Reshaping a minibinder against the small subunit of phosphomevalonate dehydratase

The starting design was a 93-residue minibinder that laid its first and fourth helices against the small subunit of phosphomevalonate dehydratase.

Target sequence: MIECRNISKGKAEGELIVSDEAISFLGGVDPETGVVIDPNHELKGQSIKDKILFIPGGKGSTVGSYVIFQMMKNNTAPKAIICLKAEPIIATGAIMSDIPMVDSPSSVEELVNGQMVEVDSDNGKIEIL

Starting binder: NNSGDEITPEELEALRQVAIVLIAVIEHLRNKGRDPSLMIKRLGEVDSIAKGGTASYVKGFIEDLVKEFEAIGDARVARYADVFKFHLRDVLN

In silico complex, binder last:
């Protein structure tokens, strides 16, 4: 069990998709499909739809929060988001979209690509399933 | 330090996120047949504060928005106040 900090309320379980590179939601993700389209991002061509997304943090345009909101409306958003440090744009998007979000995990070695996890933001916990 | 009470880039970004939330709330209220006038007024105030406000006023403004969102009697709007609480906790402290 990994301790973490609540950013956006909720609980979700699913398959981790992991990157050491921050995602720019505006221009880097297609909100209609959830596919990473940034040609320079290691996840290019992969979908974050219905995954537990683990990335270092957010960066990019102010309207990235609205892109996340569009993804929720399109049913292409991740199920939950784990960051090392929450950034305003991603945090705003996650909260507006009812996407559970946490940051500051107490351990990251177990958070590997493809691992099934449960993110419980309300209790500040990530469980390996 | 001698620096004035100028809005920092972080505070300006928080105001921009507040504006995005207000736009979403205005749309939500219209869809429910409720009067969005107060939220439209608050959106205009964000623009004014961003252009000529002070850092201390930004925090107070967002604190007031939390109270207003929680008092409006709509669960979705009350949830959106969590955005403001994040900014107050993590960005504007």
């Amino acid at each position: 069990m990994i301790e973490c900090r609540n950013i956006s309320k909720g609980k979700a379980e699913g398959e981790l998709i992991v990157s050491d590179e921050a995602i720019s939601f505006l221009g880097g993700v297609d909100p209609e499909t959830g596919v990473v389209i940034d040609p320079n991002h290691e996840l290019k061509g992969q979908s974050i739809k219905d995954k537990i997304l683990f990335i270092p943090g957010g960066k990019g345009s102010t309207v990235g929060s609205y892109v996340i909101f569009q993804m929720m409306k399109n049913n292409t958003a991740p199920k939950a988001i784990i960051c090392l440090k929450a950034e305003p744009i991603i945090a705003t998007g996650a909260i507006m979209s009812d996407i559970p979000m946490v940051d500051s995990p107490s351990s990251v070695e177990e958070l590997v690509n493809g691992q099934m996890v449960e993110v419980d933001s309300d209790n500040g916990k990530i469980e390996i399933l | 330090n001698n620096s004035g009470d100028e809005i920092t880039p972080e505070e300006l970004e928080a105001l921009r996120q507040v504006a995005i939330v207000l736009i979403a709330v205005i749309e939500h209220l219209r869809n429910k047949g409720r009067d969005p006038s107060l939220m439209i007024k608050r959106l205009g105030e964000v623009d004014s504060i961003a252009k000529g406000g002070t850092a201390s006023y930004v925090k107070g403004f967002i604190e007031d928005l939390v109270k207003e969102f929680e008092a409006i009697g709509d669960a979705r709007v009350a949830r959106y106040a969590d955005v403001f609480k994040f900014h107050l906790r993590d960005v504007l402290n």

Helix 1 ran past the target's T62, S65 and M96. Helix 4 covered a largely nonpolar stretch from the target's P88 to M96, flanked by salt bridges to its R5, K9 and D98. All structures and outcomes here were computed, with no affinity measurements behind them. Substitutions always refer to the binder, and each round was built on the running best and compared with it.

The first round combined R16Y, R79M and Y80V. R16 had rested on the target's T62 and Y80 on its M96, while R79 hydrogen-bonded to the target's S8 and K9 backbone and paired with its D98. Predicted binding was greatly reduced, and no reliable pose emerged. Methionine cannot replace arginine's polar links, though any of the substitutions could have contributed.

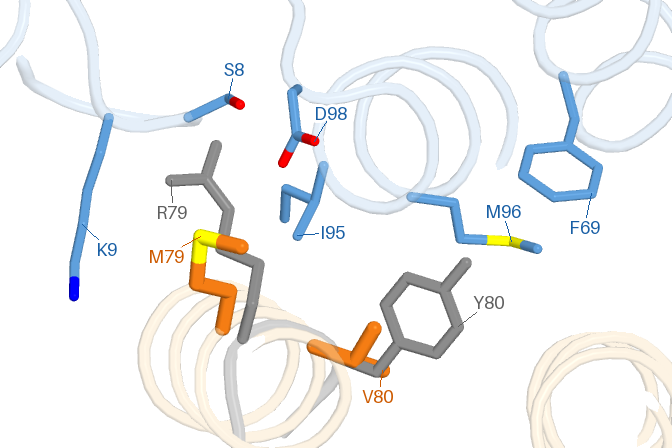
R79M and Y80V laid onto the earlier pose near target S8, K9, M96 and D98, with old side chains gray, new ones orange and target residues blue. Only one of the repeated predictions is pictured each time, with dashes for its possible hydrogen bonds; a bond that most other predictions lack is treated as absent in the text.

Round 2 tried Q17S, F86W and R89Q. Q17 had hydrogen-bonded to the target's S65 and T62 backbone, F86 lay among its I7, A86, E87, P88 and A91, and R89 bonded to its N6 backbone. Predicted binding was essentially unchanged. S17 found a hydrogen bond to the target's T92, W86 traded the target's I7 for I95, and Q89 made no lasting contact. Tryptophan probably preserved the broad aromatic cover.

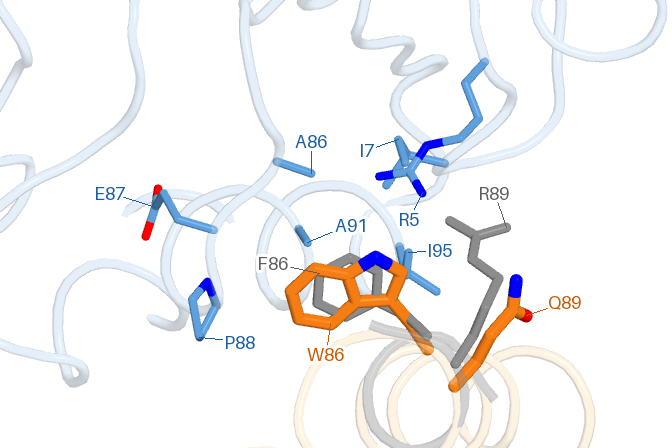
F86W and R89Q beside target R5, I7, P88 and I95.

F86W returned in round 3 with I20V and E27T. I20 had touched the target's T62 and M96, and E27 formed a salt bridge with its K73. The result was a large reduction in predicted binding. V20 exchanged the target's T62 for Y66, T27 lost the bridge, and W86 kept phenylalanine's partners. Since tryptophan had been tolerated before, suspicion fell on the other substitutions or the combination.

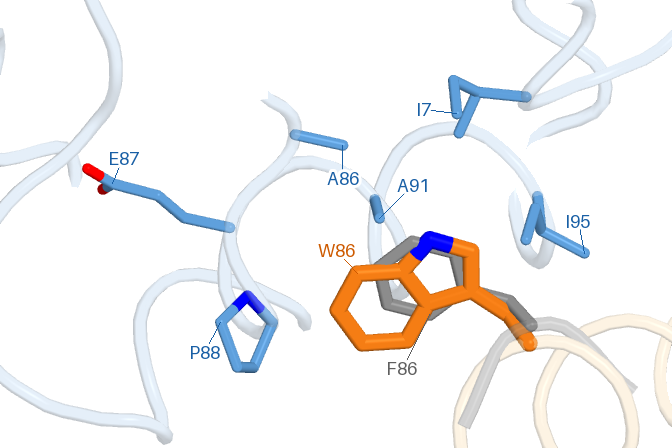
F86W among target I7, A86, E87, P88 and A91.

Round 4 brought I20Q, V83Y and F86V. All replaced nonpolar contacts, V83's being with the target's T92 and I95. Predicted binding fell sharply, leaving no trustworthy pose. Added polarity, crowding and lost aromatic surface were all plausible causes.

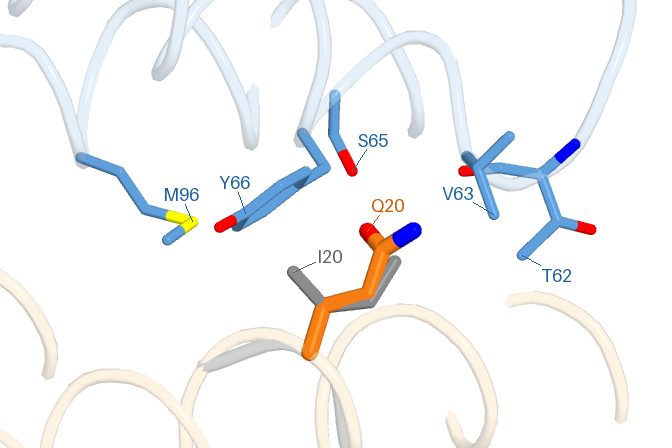
I20Q overlaid on the earlier pose near target T62, Y66 and M96.

In round 5, A24R lengthened a residue that only grazed the target's M96. This left predicted binding about the same. R24 reached the target's F69, but the binder's R79 and H87 each lost a hydrogen bond, so gains and losses may have cancelled.

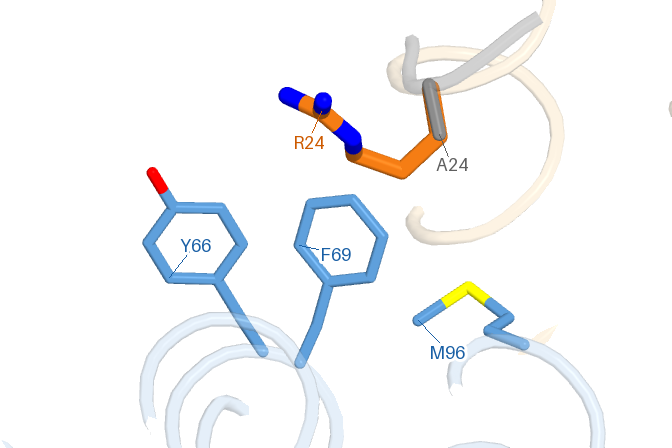
A24R near target Y66, F69 and M96.

Round 6 made E13Q, R79D and Y80I. E13 had hydrogen-bonded to the target's T62, R79 linked its S8, K9 and D98, and Y80 lay on its M96. Predicted binding was strongly reduced. The binder adopted a different pose, with Q13 out of contact, D79 on the target's I95 and I80 on its T92, I95 and M96. Reversing a charge that had paired with the target's D98 probably disfavored the original arrangement.

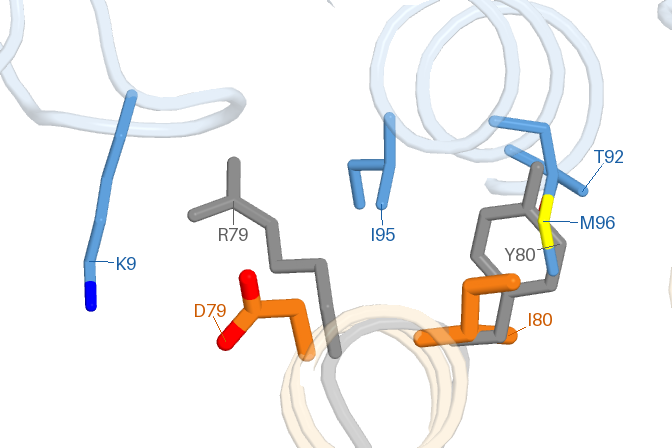
R79D and Y80I near target K9, T92, I95 and M96, with the old binder laid onto the new pose.

V83M stood alone in round 7, replacing the valine against the target's T92 and I95. Predicted binding dropped steeply, and the complex could not be placed with confidence. Together with the tyrosine variant, this suggested a space too tight for long side chains.

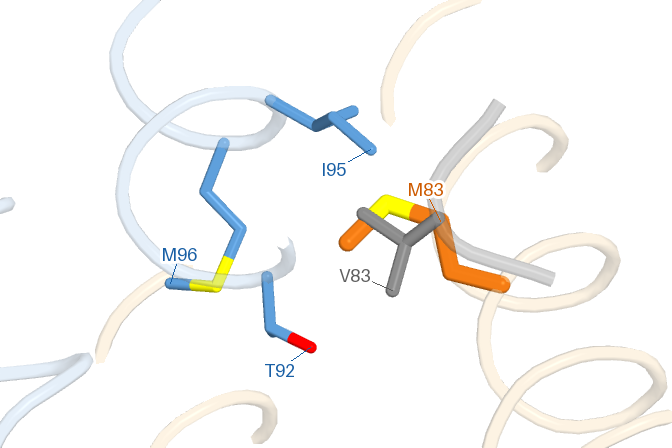
V83M beside target T92, I95 and M96.

Round 8 tested R76K, at the arginine paired with the target's D98. Predicted binding was reduced. Lysine kept the salt bridge, while the binder's Q17 lost its bond to the target's T62 backbone. The contacts offered no clear explanation, but charge alone seemed insufficient.

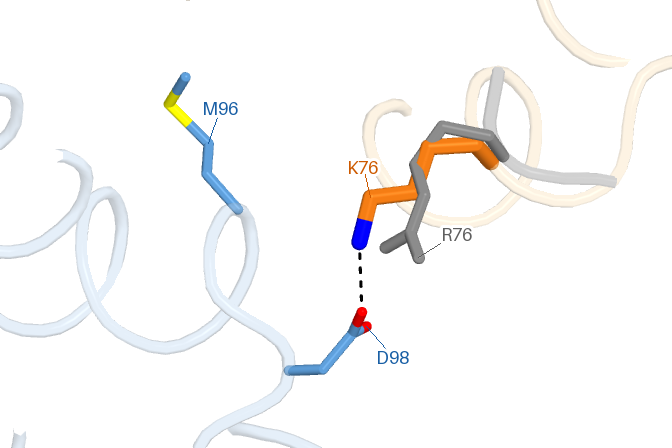
R76K near target M96 and D98.

E27D, in round 9, shortened the acid that reached the target's K73. No real change in predicted binding followed. D27 made no stable contact, suggesting that this peripheral salt bridge contributed little.

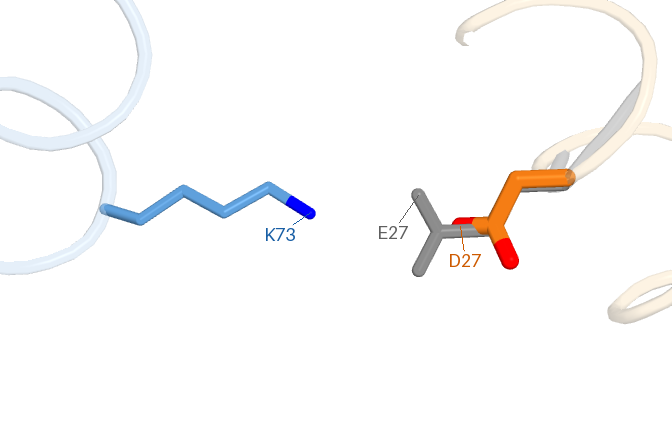
E27D and target K73.

Round 10 introduced V21T, A24E and Y80A, all at residues touching or skimming the target's M96. The variant showed reduced predicted binding. T21 and A80 still met that methionine and E24 reached the target's F69, but the binder's I20 slipped off the methionine. A thinner, more polar cover probably suited this greasy side chain less well.

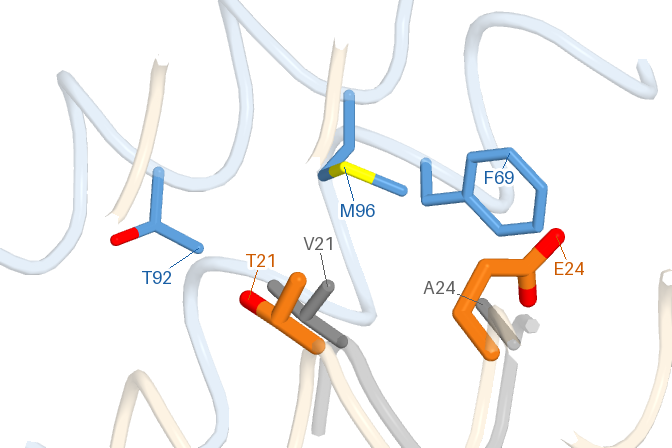
A24E and V21T near target F69, T92 and M96.

Round 11 made only V21A, trimming the valine that sat on the target's M96. Predicted binding was reduced by a wide margin. Alanine scarcely reached the methionine, and a new bond from the binder's R79 to the target's I95 backbone did not compensate. Valine's methyl groups apparently supplied important packing.

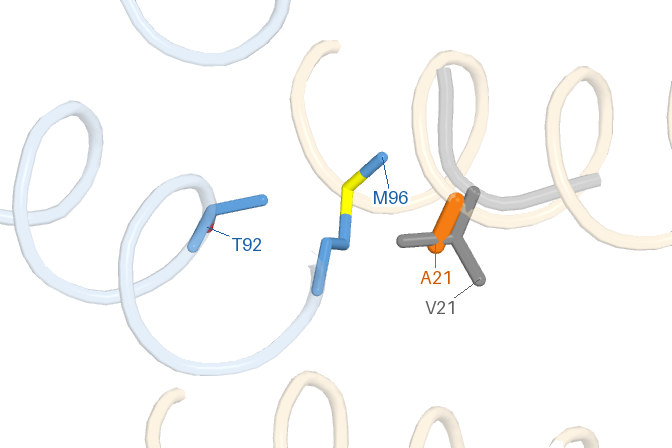
V21A beside target T92 and M96.

In round 12, F86I replaced the ring spanning the target's I7, A86, E87, P88 and A91. A large loss of predicted binding resulted. Isoleucine touched only the target's I7, and the binder's E13, V21 and H87 also lost contacts. The patch appeared to need a broad ring, beyond simple hydrophobicity.

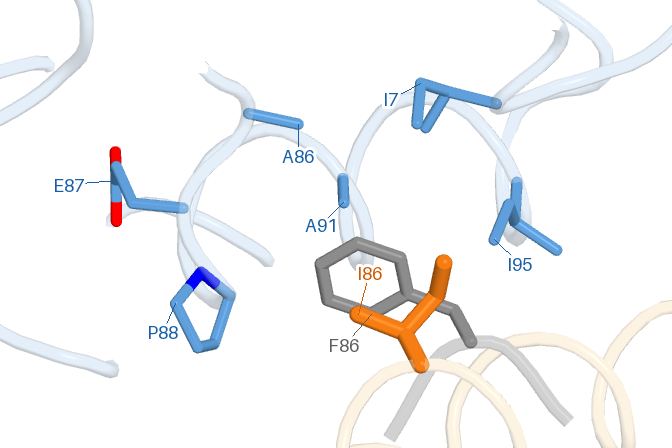
F86I among target I7, A86, E87, P88 and A91.

Round 13 combined R79S, F86E and D90R, altering the arginine linked to the target's S8, K9 and D98, the ring by its A91, and the aspartate paired with its R5. Predicted binding was greatly reduced, with no dependable pose. In the earlier arrangement, E86 would lie near the target's E87 and R90 near its R5, so repulsion may have compounded the lost contacts.

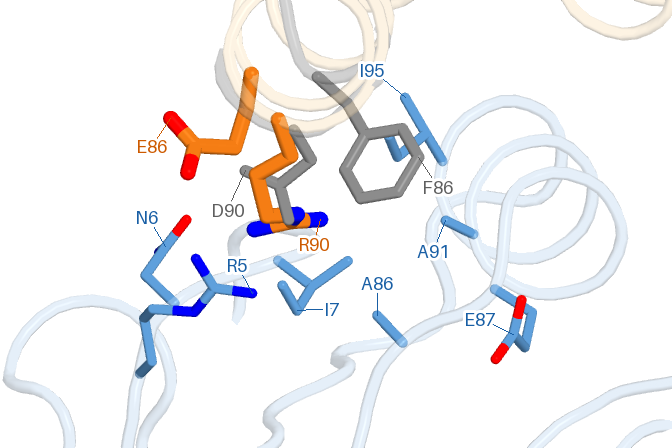
F86E and D90R placed on the earlier pose near target R5, I7 and E87.

R76M, R79M and Y80V made up round 14. Both arginines had paired with the target's D98, and the tyrosine covered its M96. Here predicted binding declined severely, and no convincing complex formed. Leaving the target's aspartate without either partner was a likely cost, inseparable from that of shrinking the tyrosine.

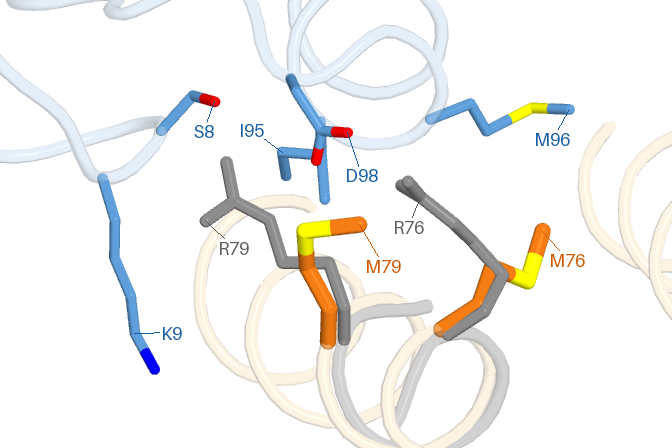
R79M and R76M superposed on the earlier pose near target S8, K9 and D98.

Round 15 tried R79H, D82W and V91I. Beside R79's polar network, D82 had paired with the target's K9 and touched its I95, while V91 only brushed its P88. Predicted binding was far lower, and the pose was uncertain. Histidine lacks arginine's reach and reliable charge, and tryptophan may have crowded the site.

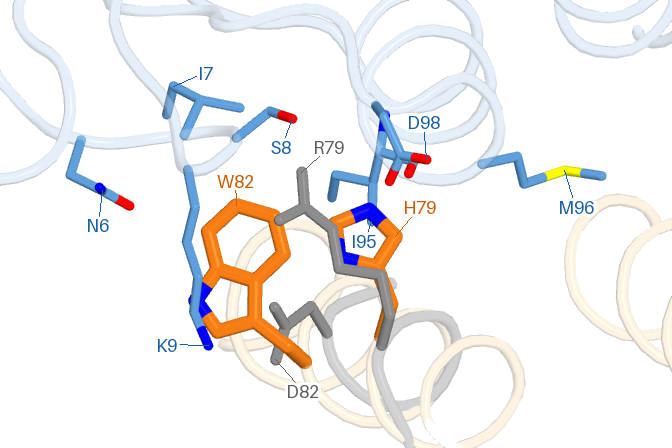
R79H and D82W set on the earlier pose near target K9, I95 and D98.

Round 16 made H87F, at a histidine that lay on the target's P88 and hydrogen-bonded to its T92. Predicted binding was greatly improved, and this variant became the running best. F87 gave up the hydrogen bond but stayed on the proline, which the binder's E10 and Q17 now also touched as its F86 drew away. Aromatic faces stack well on proline, and phenylalanine is probably cheaper to bury than polar histidine.

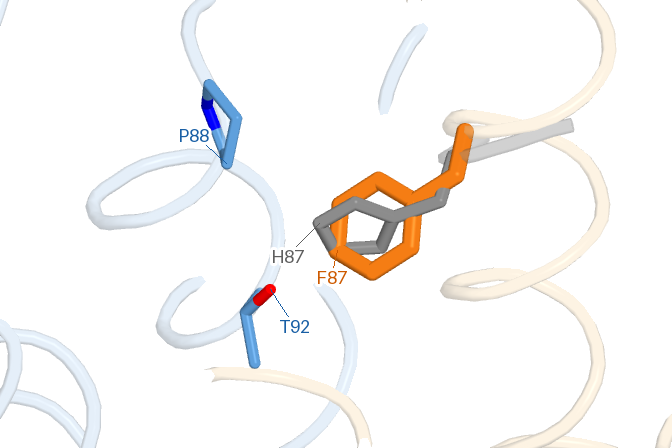
H87F beside target P88 and T92.

With F87 in place, round 17 added E11Q, E13I and I20L. E11 had no steady partner, E13 hydrogen-bonded to the target's T62 and touched its I89, and I20 rested on its T62. The set improved predicted binding and was carried forward. Q11 stayed free, I13 nestled against the target's T62, P88 and I89, and L20 met its V63 and Y66, bonding to that tyrosine through the binder's backbone. Wider nonpolar packing was the likely reason, although no substitution was tested alone.

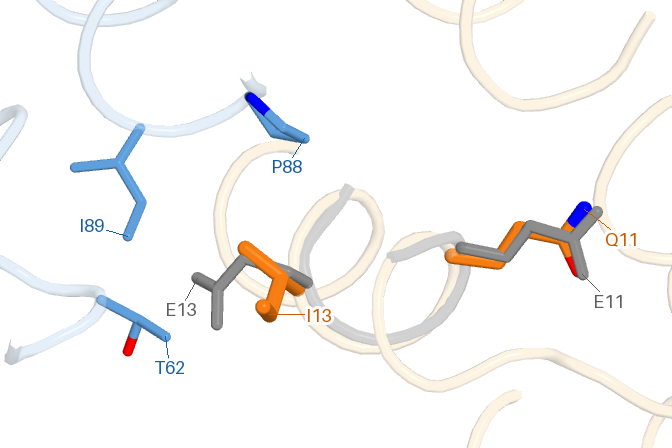
E13I and E11Q near target T62, P88 and I89.

Round 18 applied E10R, L20N and F87L. E10 and F87 had lain against the target's P88, and L20 against its V63 and Y66. Predicted binding was reduced. R10 lost contact and L87 hardly reached the proline, while N20 hydrogen-bonded to the target's S65 and T62 backbone and still touched its Y66. The new polar bonds apparently did not repay the lost packing.

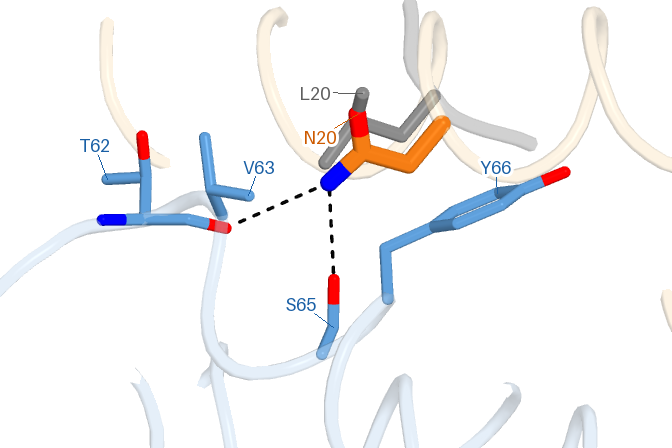
L20N among target T62, V63, S65 and Y66.

The best design overall came from round 17 and carried E11Q, E13I, I20L and H87F. Its predicted binding was greatly improved over the start, with a confidently modelled interface.

Final binder: NNSGDEITPEQLIALRQVALVLIAVIEHLRNKGRDPSLMIKRLGEVDSIAKGGTASYVKGFIEDLVKEFEAIGDARVARYADVFKFFLRDVLN

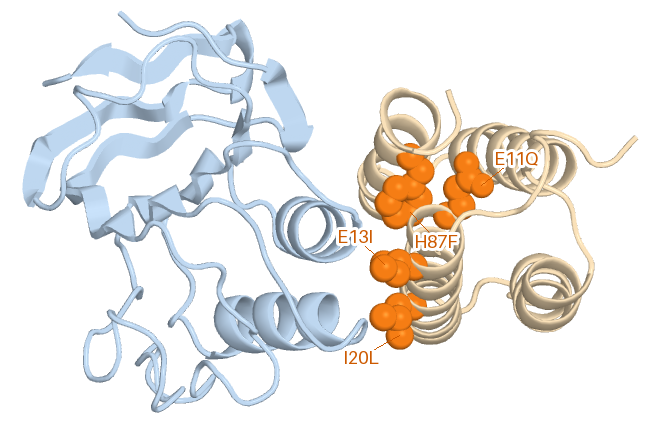
The whole final complex, with the target pale blue, the binder pale orange and side chains that differ from the start as orange spheres.

For this target, the predictions favor close nonpolar packing edged by polar anchors. The clearest preferences are for phenylalanine at binder position 87, on the target's P88, and a broad aromatic at 86, over its A86 and A91. Valine suits position 21, against the target's M96, and position 83, against its T92 and I95. Isoleucine at 13 and leucine at 20 are favored as part of a set. Arginine is preferred at 76, beside the target's D98, and probably at 79, with tyrosine at 80, although those last positions changed only alongside others. Positions 24 and 27 look more forgiving. The predictions argue against shrinking 21, lengthening 83, removing the ring at 86, or giving up nonpolar packing merely to add hydrogen bonds.